Biochemist: The target is the lactose-specific EIIA component of a PTS sugar uptake system from Erysipelotrichaceae, and the binder is a nanobody.

Target sequence: MLAFSMIAYSGEAADYYMQALHARNENNNSKIEELLKKGDESLHKAHTQQMDLIVKEANADDVPYSLVMVHAQDHLMNAIIIKNLVVELLHVYEYVDKTNHHD

Starting nanobody: QVQLQESGGGLVQAGGSLRLSCAASGITFSNNVMAWYRQTPGKQRERIAIINFYDFADYVDSVKGRFTISRDDAKNTMYLQMNSLIPEDTAVYYCNLIALYRGRSGNFWGRGTQVTVSS

Computed backbone of the complex, before any changes:
């Protein structure tokens, strides 16, 4: 249950971050900010579910270690990496814009 | 043998600050989750802050904005910075570490440290 929700929120976050990067091509800064915020909200839910699952496992012997849990961690890691790359790429685009318009 | 030792508790005036430390020994750290709990007499232990191995932290509403959990993996130490303390924060504070390993998690607790906030 929580592992599948963790996968879903992680995927949702990654999708919002990629949409924010693509929205840069439209030069729509308010859309970029909105999509980054939605990505952050989904990523927050994924982290919260990961921590809740780990605590639940520690308090109950009958919560099994599973390949689904490993897979959920992979999805969370991917979303974190995608966020970090998107943020850095957006900074690079801002730098390029300033350099091209400075003269 | 995993051992957790809290320090930094004590008596402080309302509005003051304290920094709690939790030093861990007997464990090789990766993929662990750490948390701070507090307990007043006659009540259940309450988790107030938690931090995962990506350094993402979460808090209960009553401490959000005032308390900050952090970790220093090089020193095997977790911290709780407590600002703008109020008498309702008076409690025994416990460090918790959940170590993830194959087939189950190890769940470890410190002895607790008293924090007393005077009005």
């Amino acid at each position: 249950m929580l592992a599948f929700s963790m996968i879903a929120y992680s995927g949702e976050a990654a999708d919002y971050y990629m949409q924010a990067l693509h929205a840069r091509n439209e030069n729509n800064n308010s859309k970029i900010e909105e999509l980054l915020k939605k990505g952050d909200e989904s990523l927050h839910k994924a982290h919260t579910q990961q921590m809740d699952l780990i605590v639940k496992e520690a308090n109950a012997d009958d919560v099994p270690y599973s390949l689904v849990m490993v897979h959920a961690q992979d999805h969370l890691m991917n979303a974190i990496i995608i966020k970090n790359l998107v943020v850095e790429l957006l900074h690079v685009y801002e730098y390029v814009d300033k350099t091209n318009h400075h003269d | 043998q995993v051992q957790l030792q809290e320090s930094g508790g004590g008596l402080v005036q309302a509005g003051g600050s304290l920094r709690l430390s939790c030093a861990a020994s007997g464990i090789t750290f990766s993929n662990n989750v750490m948390a701070w709990y507090r307990q007043t007499p006659g009540k259940q232990r309450e988790r107030i802050a938690i931090i995962n191995f990506y350094d993402f932290a979460d808090y209960v509403d009553s401490v959000k904005g005032r308390f900050t959990i952090s970790r220093d993996d090089a020193k095997n130490t977790m911290y709780l910075q407590m600002n703008s303390l109020i008498p309702e924060d008076t409690a025994v504070y416990y460090c918790n570490l959940i170590a993830l390993y194959r087939g189950r998690s190890g769940n470890f607790w410190g002895r607790g440290t008293q924090v007393t906030v005077s009005s």

Where does the nanobody sit?

Structural biologist: On a largely helical surface spanning target His44 to Asn59, plus Leu76, Met77 and Ile80. CDR2 covers the area around target His47 and Met51, while CDR3 lies over target Ile54, Val55 and Ala58. Numbering is sequential along each chain, not by antibody convention. All structures and binding effects here are computed, not observed.

Biochemist: Binder Gly103, in CDR3, has no steady contact with the target. Is there any benefit from Gly103 to Asp?

Structural biologist: No predicted benefit and no harm, so the starting design stays. The aspartate finds no lasting partner either, which probably explains it.

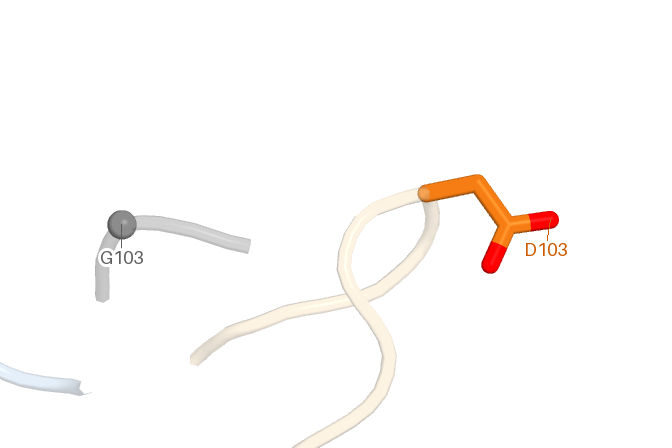
Gly103 to Asp, with the old residue gray and the new one orange; target residues, blue in close-ups, are too distant to appear. Throughout, dashed lines are the polar contacts of just the one model drawn; the discussion ignores those that don't recur across predictions.

Biochemist: In CDR2, Asn52 hydrogen-bonds to target His47 and Gln50 and rests against Met51. Does Asn52 to Tyr gain affinity?

Structural biologist: No, predicted affinity falls sharply, and the mutation is dropped. No reliable binding pose emerges. A bulky ring probably cannot fit where the small amide makes its bonds.

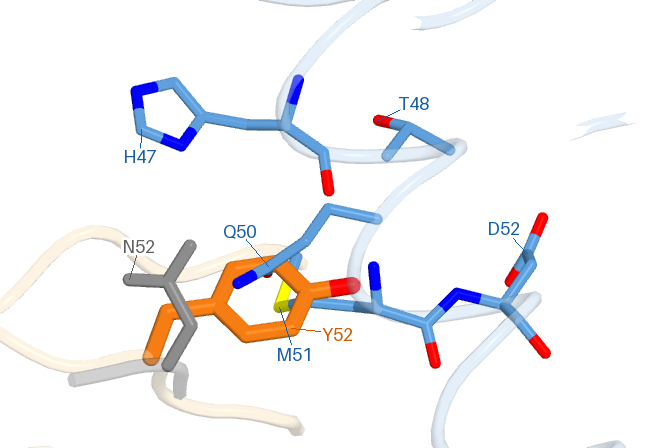
Asn52 to Tyr, overlaid on the earlier pose beside target His47, Gln50 and Met51.

Biochemist: In CDR3, Ile98 lies against target Ile54, Val55 and Ala58. Is it fair to say that Ile98 to Phe outperforms the starting design?

Structural biologist: Yes, in the predictions it does, and it becomes the best design so far. The ring keeps target Val55 and Ala58 but loses Ile54. Other contacts rearrange: binder Tyr54 gains a hydrogen bond to the target's Gln73 backbone, for instance, while binder Arg47 loses its salt bridge to target Asp52. The benefit may come from this wider resettling.

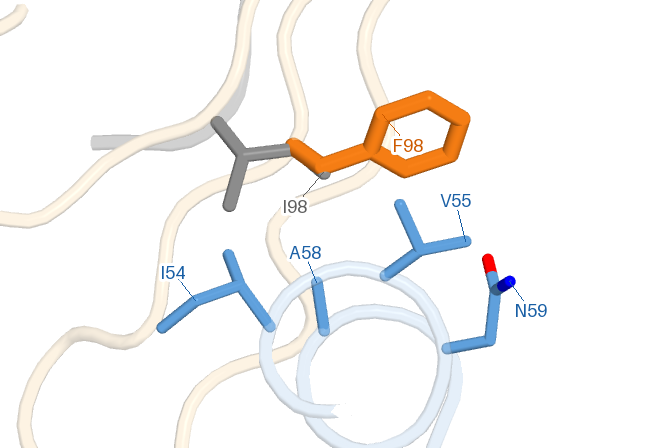
Ile98 to Phe, with target Ile54, Val55, Ala58 and Asn59.

Biochemist: Binder Ser105 now hydrogen-bonds to the backbone of target Ala58. Is Ser105 to Leu beneficial, detrimental or neutral?

Structural biologist: Detrimental, as modelled, so serine stays. Leucine touches target Ile54, Glu57 and Ala58, but the serine's bond goes, as does the one from binder Tyr54 to target Gln73. In this setting, the added packing apparently does not repay those losses.

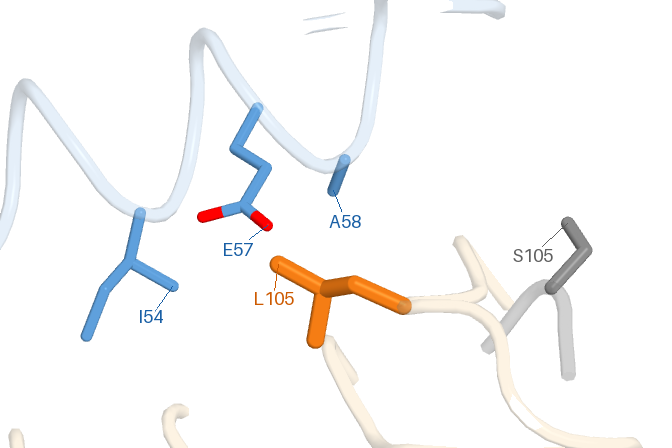
Ser105 to Leu, with target Ile54, Glu57 and Ala58.

Biochemist: Another variant pairs Asp58 to Thr with Ser105 to Asp. Binder Asp58 only grazes target His44, and Ser105 has that backbone bond. True or false: it binds less well than the best design so far.

Structural biologist: True, it is predicted to bind far less well, and neither mutation is kept. It has no dependable pose. Aspartate at 105 might sit badly near a backbone carbonyl or target Glu57, but the two effects cannot be separated.

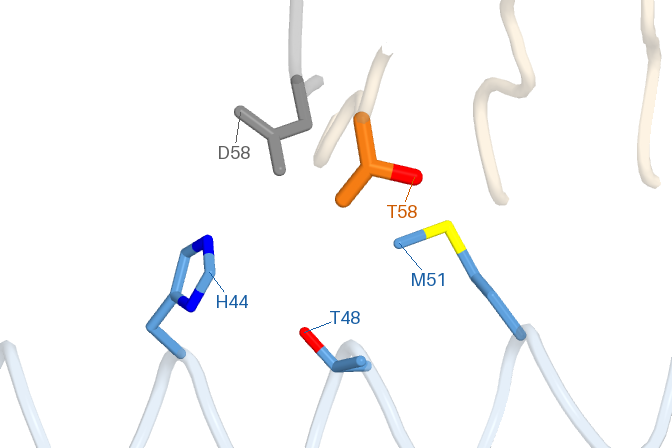
Asp58 to Thr, with target His44, Thr48 and Met51.

Biochemist: Binder Leu100 leans on target Ile54 and Glu57. With Leu100 to Ile, does the nanobody hold on as well?

Structural biologist: Yes, about as well by prediction, so the design is unchanged. Isoleucine keeps target Glu57 and loses Ile54, while binder Ser105 gains a bond to that glutamate's backbone. It looks like an even trade.

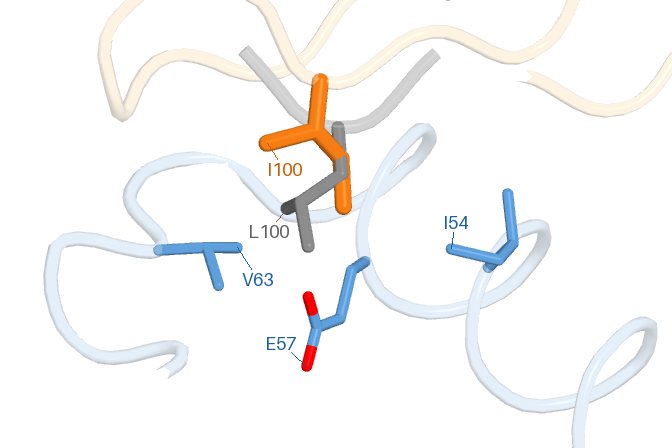
Leu100 to Ile, with target Ile54, Glu57 and Val63.

Biochemist: Binder Tyr54 contacts target His47, Gln50, Leu76, Met77 and Ile80 and bonds to the Gln73 backbone. Binder Phe56 covers target His44, His47 and Met51. Any benefit from Tyr54 to Phe together with Phe56 to Val?

Structural biologist: None. The pair is a large predicted liability and is discarded. There is no trustworthy pose to inspect, but losing the hydroxyl removes a hydrogen bond, and valine covers much less surface than a ring. Either could be responsible.

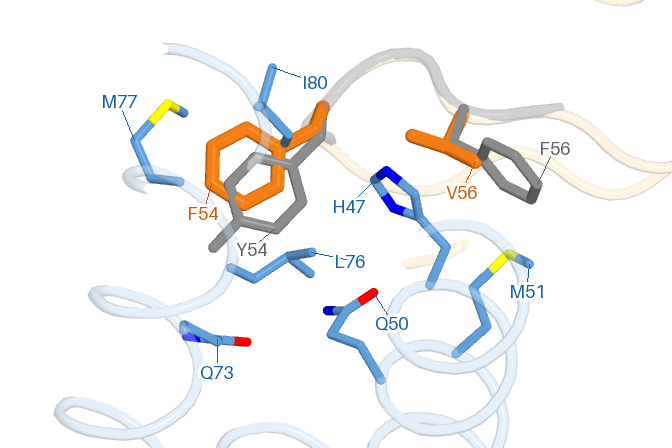
Tyr54 to Phe and Phe56 to Val, overlaid on the earlier pose near target His47, Met51, Gln73 and Met77.

Biochemist: Binder Phe53 only brushes target Gln50 and Gln73. Is Phe53 to Gln a gain-of-affinity mutation?

Structural biologist: Yes, computed affinity improves, and it is carried forward. The new amide hydrogen-bonds to target Gln50, although binder Tyr54 loses its backbone bond. A long polar side chain seems to suit the two target glutamines better than a nonpolar ring.

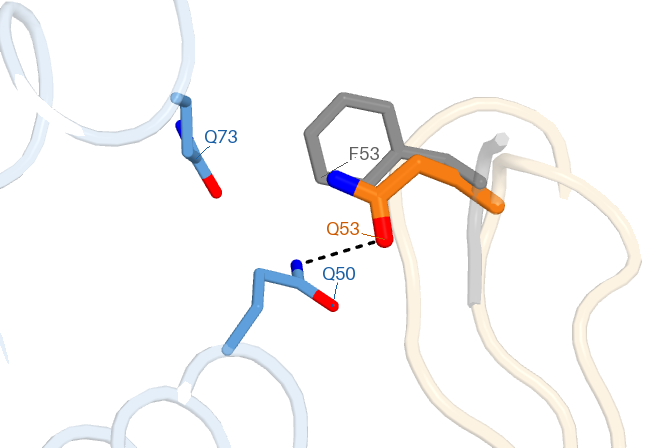
Phe53 to Gln, with target Gln50 and Gln73.

Biochemist: Binder Tyr54 retains its packing, and binder Phe98 sits on target Val55 and Ala58. Does combining Tyr54 to Trp with Phe98 to Ile outperform the best design so far?

Structural biologist: It is predicted to, and both are kept. Tryptophan contacts target His47, Gln50, Gln73, Leu76 and Ile80, and the restored isoleucine regains target Ile54. Binder Tyr101 also bonds to target Gln73, and binder Arg104 to the target backbone at Asn59 and Ala60. The larger ring may fill its site better, though no variant tests it alone.

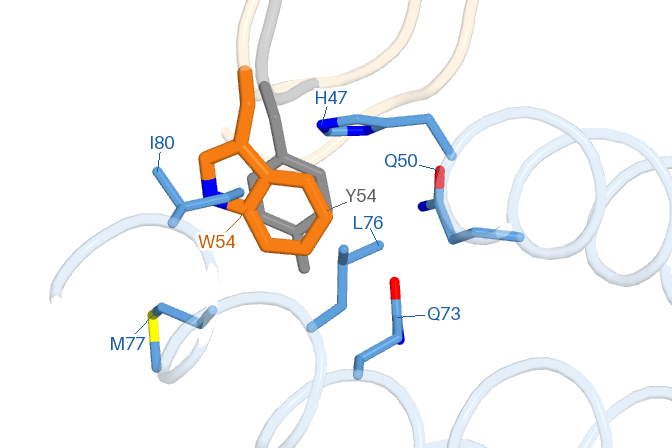
Tyr54 to Trp, with target His47, Gln50, Gln73, Leu76, Met77 and Ile80.

Biochemist: Binder Gln53 now hydrogen-bonds to both target Gln50 and Gln73. Which label fits Gln53 to Leu: beneficial, detrimental or neutral?

Structural biologist: Detrimental to predicted binding, so glutamine stays. Leucine merely skims target Gln50. It is similar in size but its side chain cannot hydrogen-bond, which suggests that the amide matters.

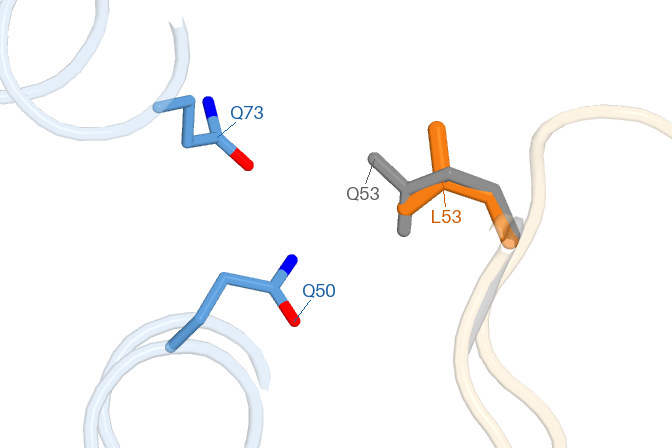
Gln53 to Leu, with target Gln50 and Gln73.

Biochemist: Phe29, in CDR1, makes no persistent target contact. True or false: Phe29 to Asp weakens binding.

Structural biologist: False, it is expected to bind about as well, and it is not adopted. Aspartate also stays off the target. A backbone bond between binder Arg104 and target Ala60 disappears, apparently at little cost.

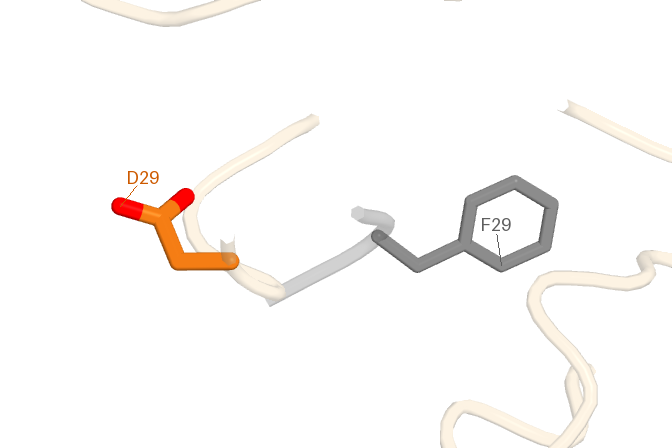
Phe29 to Asp, with no target residue near enough to draw.

Biochemist: Back to binder Gln53 and its bonds to the target glutamines. Does the Gln53 to Thr variant hold on as well?

Structural biologist: No, its modelled hold is weaker, and glutamine stays again. Threonine makes no steady contact, and binder Leu100, Tyr101 and Arg104 lose contacts too. It is polar but probably too short to reach.

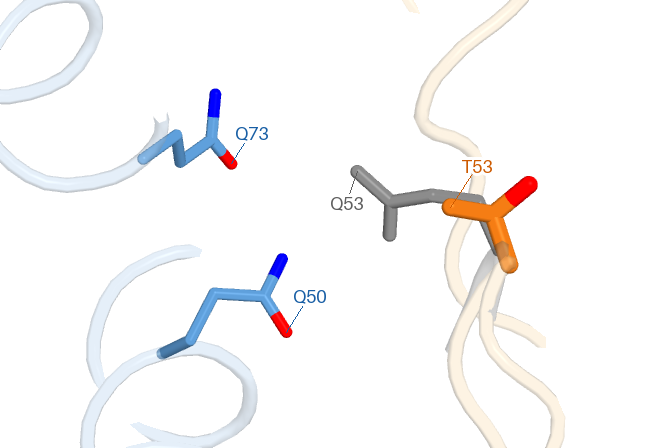
Gln53 to Thr, with target Gln50 and Gln73.

Biochemist: Binder Leu100 now rests only on target Ile54. Any benefit from Leu100 to Ile in this background?

Structural biologist: Neither benefit nor harm is predicted, so leucine remains. Isoleucine makes the same contact, and either shape seems to serve.

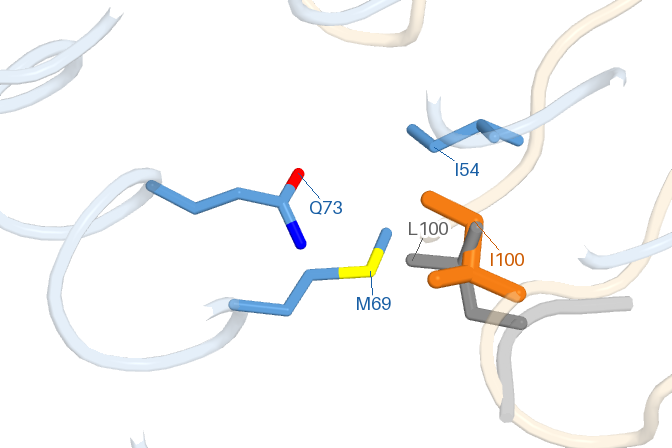
Leu100 to Ile, with target Ile54, Met69 and Gln73.

Biochemist: Now take Asn32 to Leu, Leu100 to Ile, Ser105 to Leu and Gly106 to Arg together. Of these binder residues, only Leu100 currently has a steady contact, with target Ile54. Does the set gain affinity?

Structural biologist: Yes, predicted affinity improves, and all four are kept. The pose shifts, and binder Leu32, Ile100 and Leu105 gather around Tyr65 in a target loop. Leu32 also meets target Ile54, while Leu105 meets target Glu57 and Ala58 and forms a backbone bond with Val63. Binder Gly103 pairs its backbone with that of target Tyr65, and binder Arg104 trades its earlier bonds for target Asp62. Binder Tyr101 loses its bond to target Gln73.

A shared hydrophobic cluster could explain why Leu105 is accommodated here after hurting on its own, but no single mutation can take the credit. Binder Arg106 has no steady target contact.

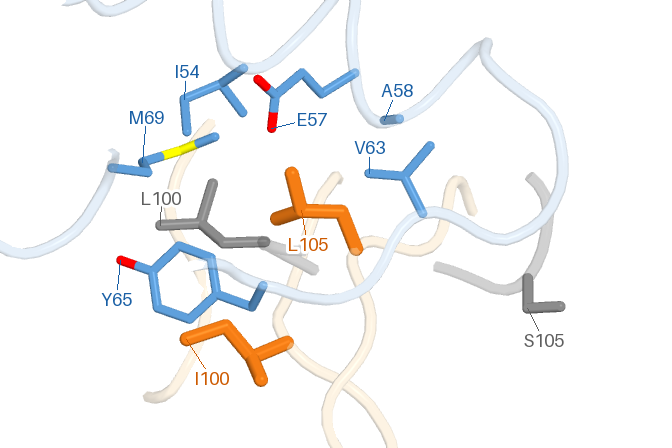
Ser105 to Leu and Leu100 to Ile, with target Ile54, Glu57, Ala58, Val63 and Tyr65.

Biochemist: Binder Trp54 lies among target His47, Gln50, Gln73, Leu76, Met77 and Ile80. Would you say Trp54 to Glu outperforms the best design so far?

Structural biologist: No, it underperforms by a wide predicted margin, so tryptophan stays. Glutamate keeps only target His47, Met77 and Ile80, and binder Gln53 loses its hydrogen bonds. Placing a charge against this partly hydrophobic patch is probably costly, as is losing the ring's surface.

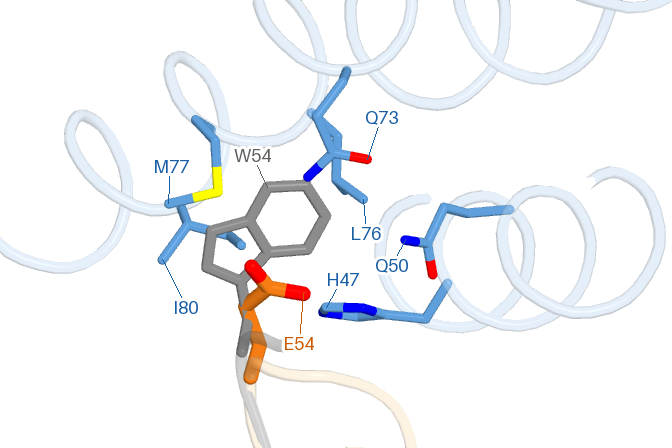
Trp54 to Glu, with target His47, Gln50, Gln73, Leu76, Met77 and Ile80.

Biochemist: Consider Leu32 to Phe, Asn52 to Arg, Asp58 to Asn and Asn107 to Tyr. In the binder, Leu32 touches target Ile54 and Tyr65, Asn52 bonds to target His47 and Gln50, Asp58 grazes target Thr48 and Met51, and Asn107 bonds to target Asn59 and the Ala58 backbone. Beneficial, detrimental or neutral?

Structural biologist: Strongly detrimental in the predictions, and none is kept. No convincing pose is found. Replacing two small hydrogen-bonding asparagines with bulky residues is a plausible cause, though the blame cannot be divided.

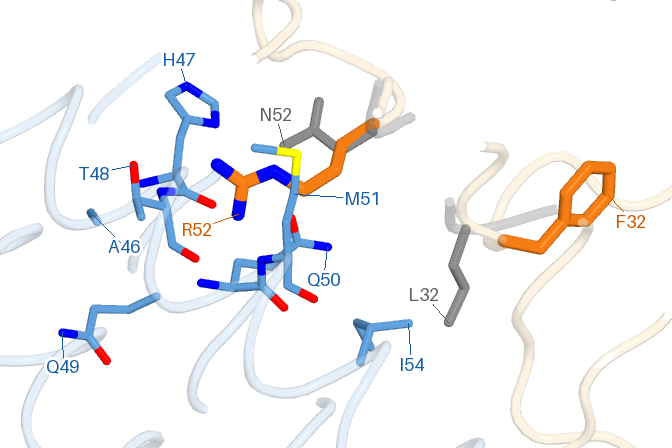
Asn52 to Arg and Leu32 to Phe, overlaid on the earlier pose near target His47, Gln50, Met51 and Ile54.

Biochemist: Take Asn52 to Val, Asp58 to Ser, Gly103 to Phe and Arg104 to Phe. Binder Asn52 and Asp58 start with those same contacts. Binder Gly103 bonds to the target's Tyr65 backbone, and binder Arg104 touches target Pro64 and holds Asp62 by a salt bridge and a backbone bond. True or false: this variant binds less well.

Structural biologist: True, predicted binding is far weaker, and it is set aside. Its pose is too uncertain to read. Valine cannot make the amide's bonds, nor phenylalanine the salt bridge, so both CDR2 and CDR3 may lose their footing.

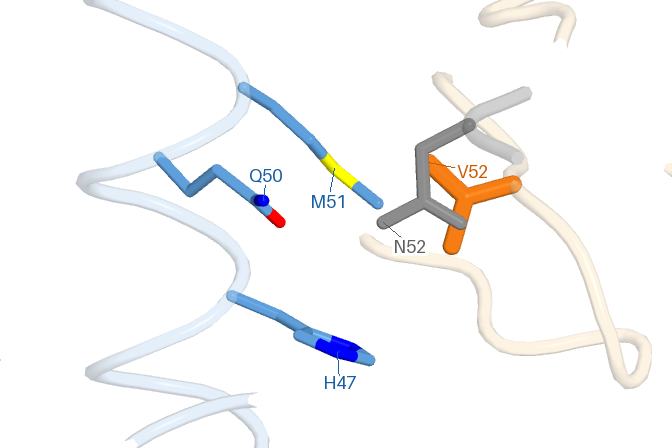
Asn52 to Val, with target His47, Gln50 and Met51.

Biochemist: Which design is best overall?

Structural biologist: The one carrying Asn32 to Leu, Phe53 to Gln, Tyr54 to Trp, Leu100 to Ile, Ser105 to Leu and Gly106 to Arg. It is predicted to bind far better than the start, with a confidently modelled interface.

Final nanobody: QVQLQESGGGLVQAGGSLRLSCAASGITFSNLVMAWYRQTPGKQRERIAIINQWDFADYVDSVKGRFTISRDDAKNTMYLQMNSLIPEDTAVYYCNLIAIYRGRLRNFWGRGTQVTVSS

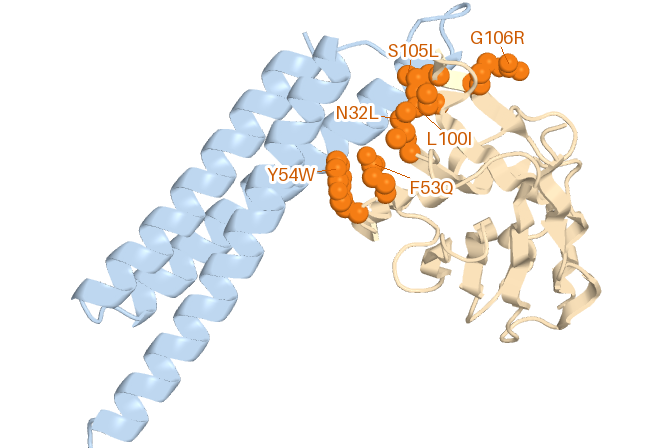
The final complex, with the target pale blue, the binder pale orange and side chains that differ from the start as orange spheres.

Biochemist: So what does this target want from a binder?

Structural biologist: In CDR2, the predictions favor two amides beside two aromatic rings. Compact Asn52 bonds to target His47 and Gln50, and longer Gln53 reaches target Gln50 and Gln73. Binder Trp54 covers the patch around target Leu76, Met77 and Ile80, and binder Phe56 covers target His44, His47 and Met51.

Further along, they favor a hydrophobic residue at binder position 98, over target Val55 and Ala58, and aliphatic side chains together at binder 32, 100 and 105, around target Tyr65. Binder Gly103, Arg104 and Asn107 add polar links to target Tyr65, Asp62 and Asn59, respectively.

They argue against bulk or a lost amide at binder 52, short or nonpolar residues at 53, negative charge at 54, and trimming 54 and 56 together. Leucine at 105 is favored only in combination, so that position is best judged with its neighbors.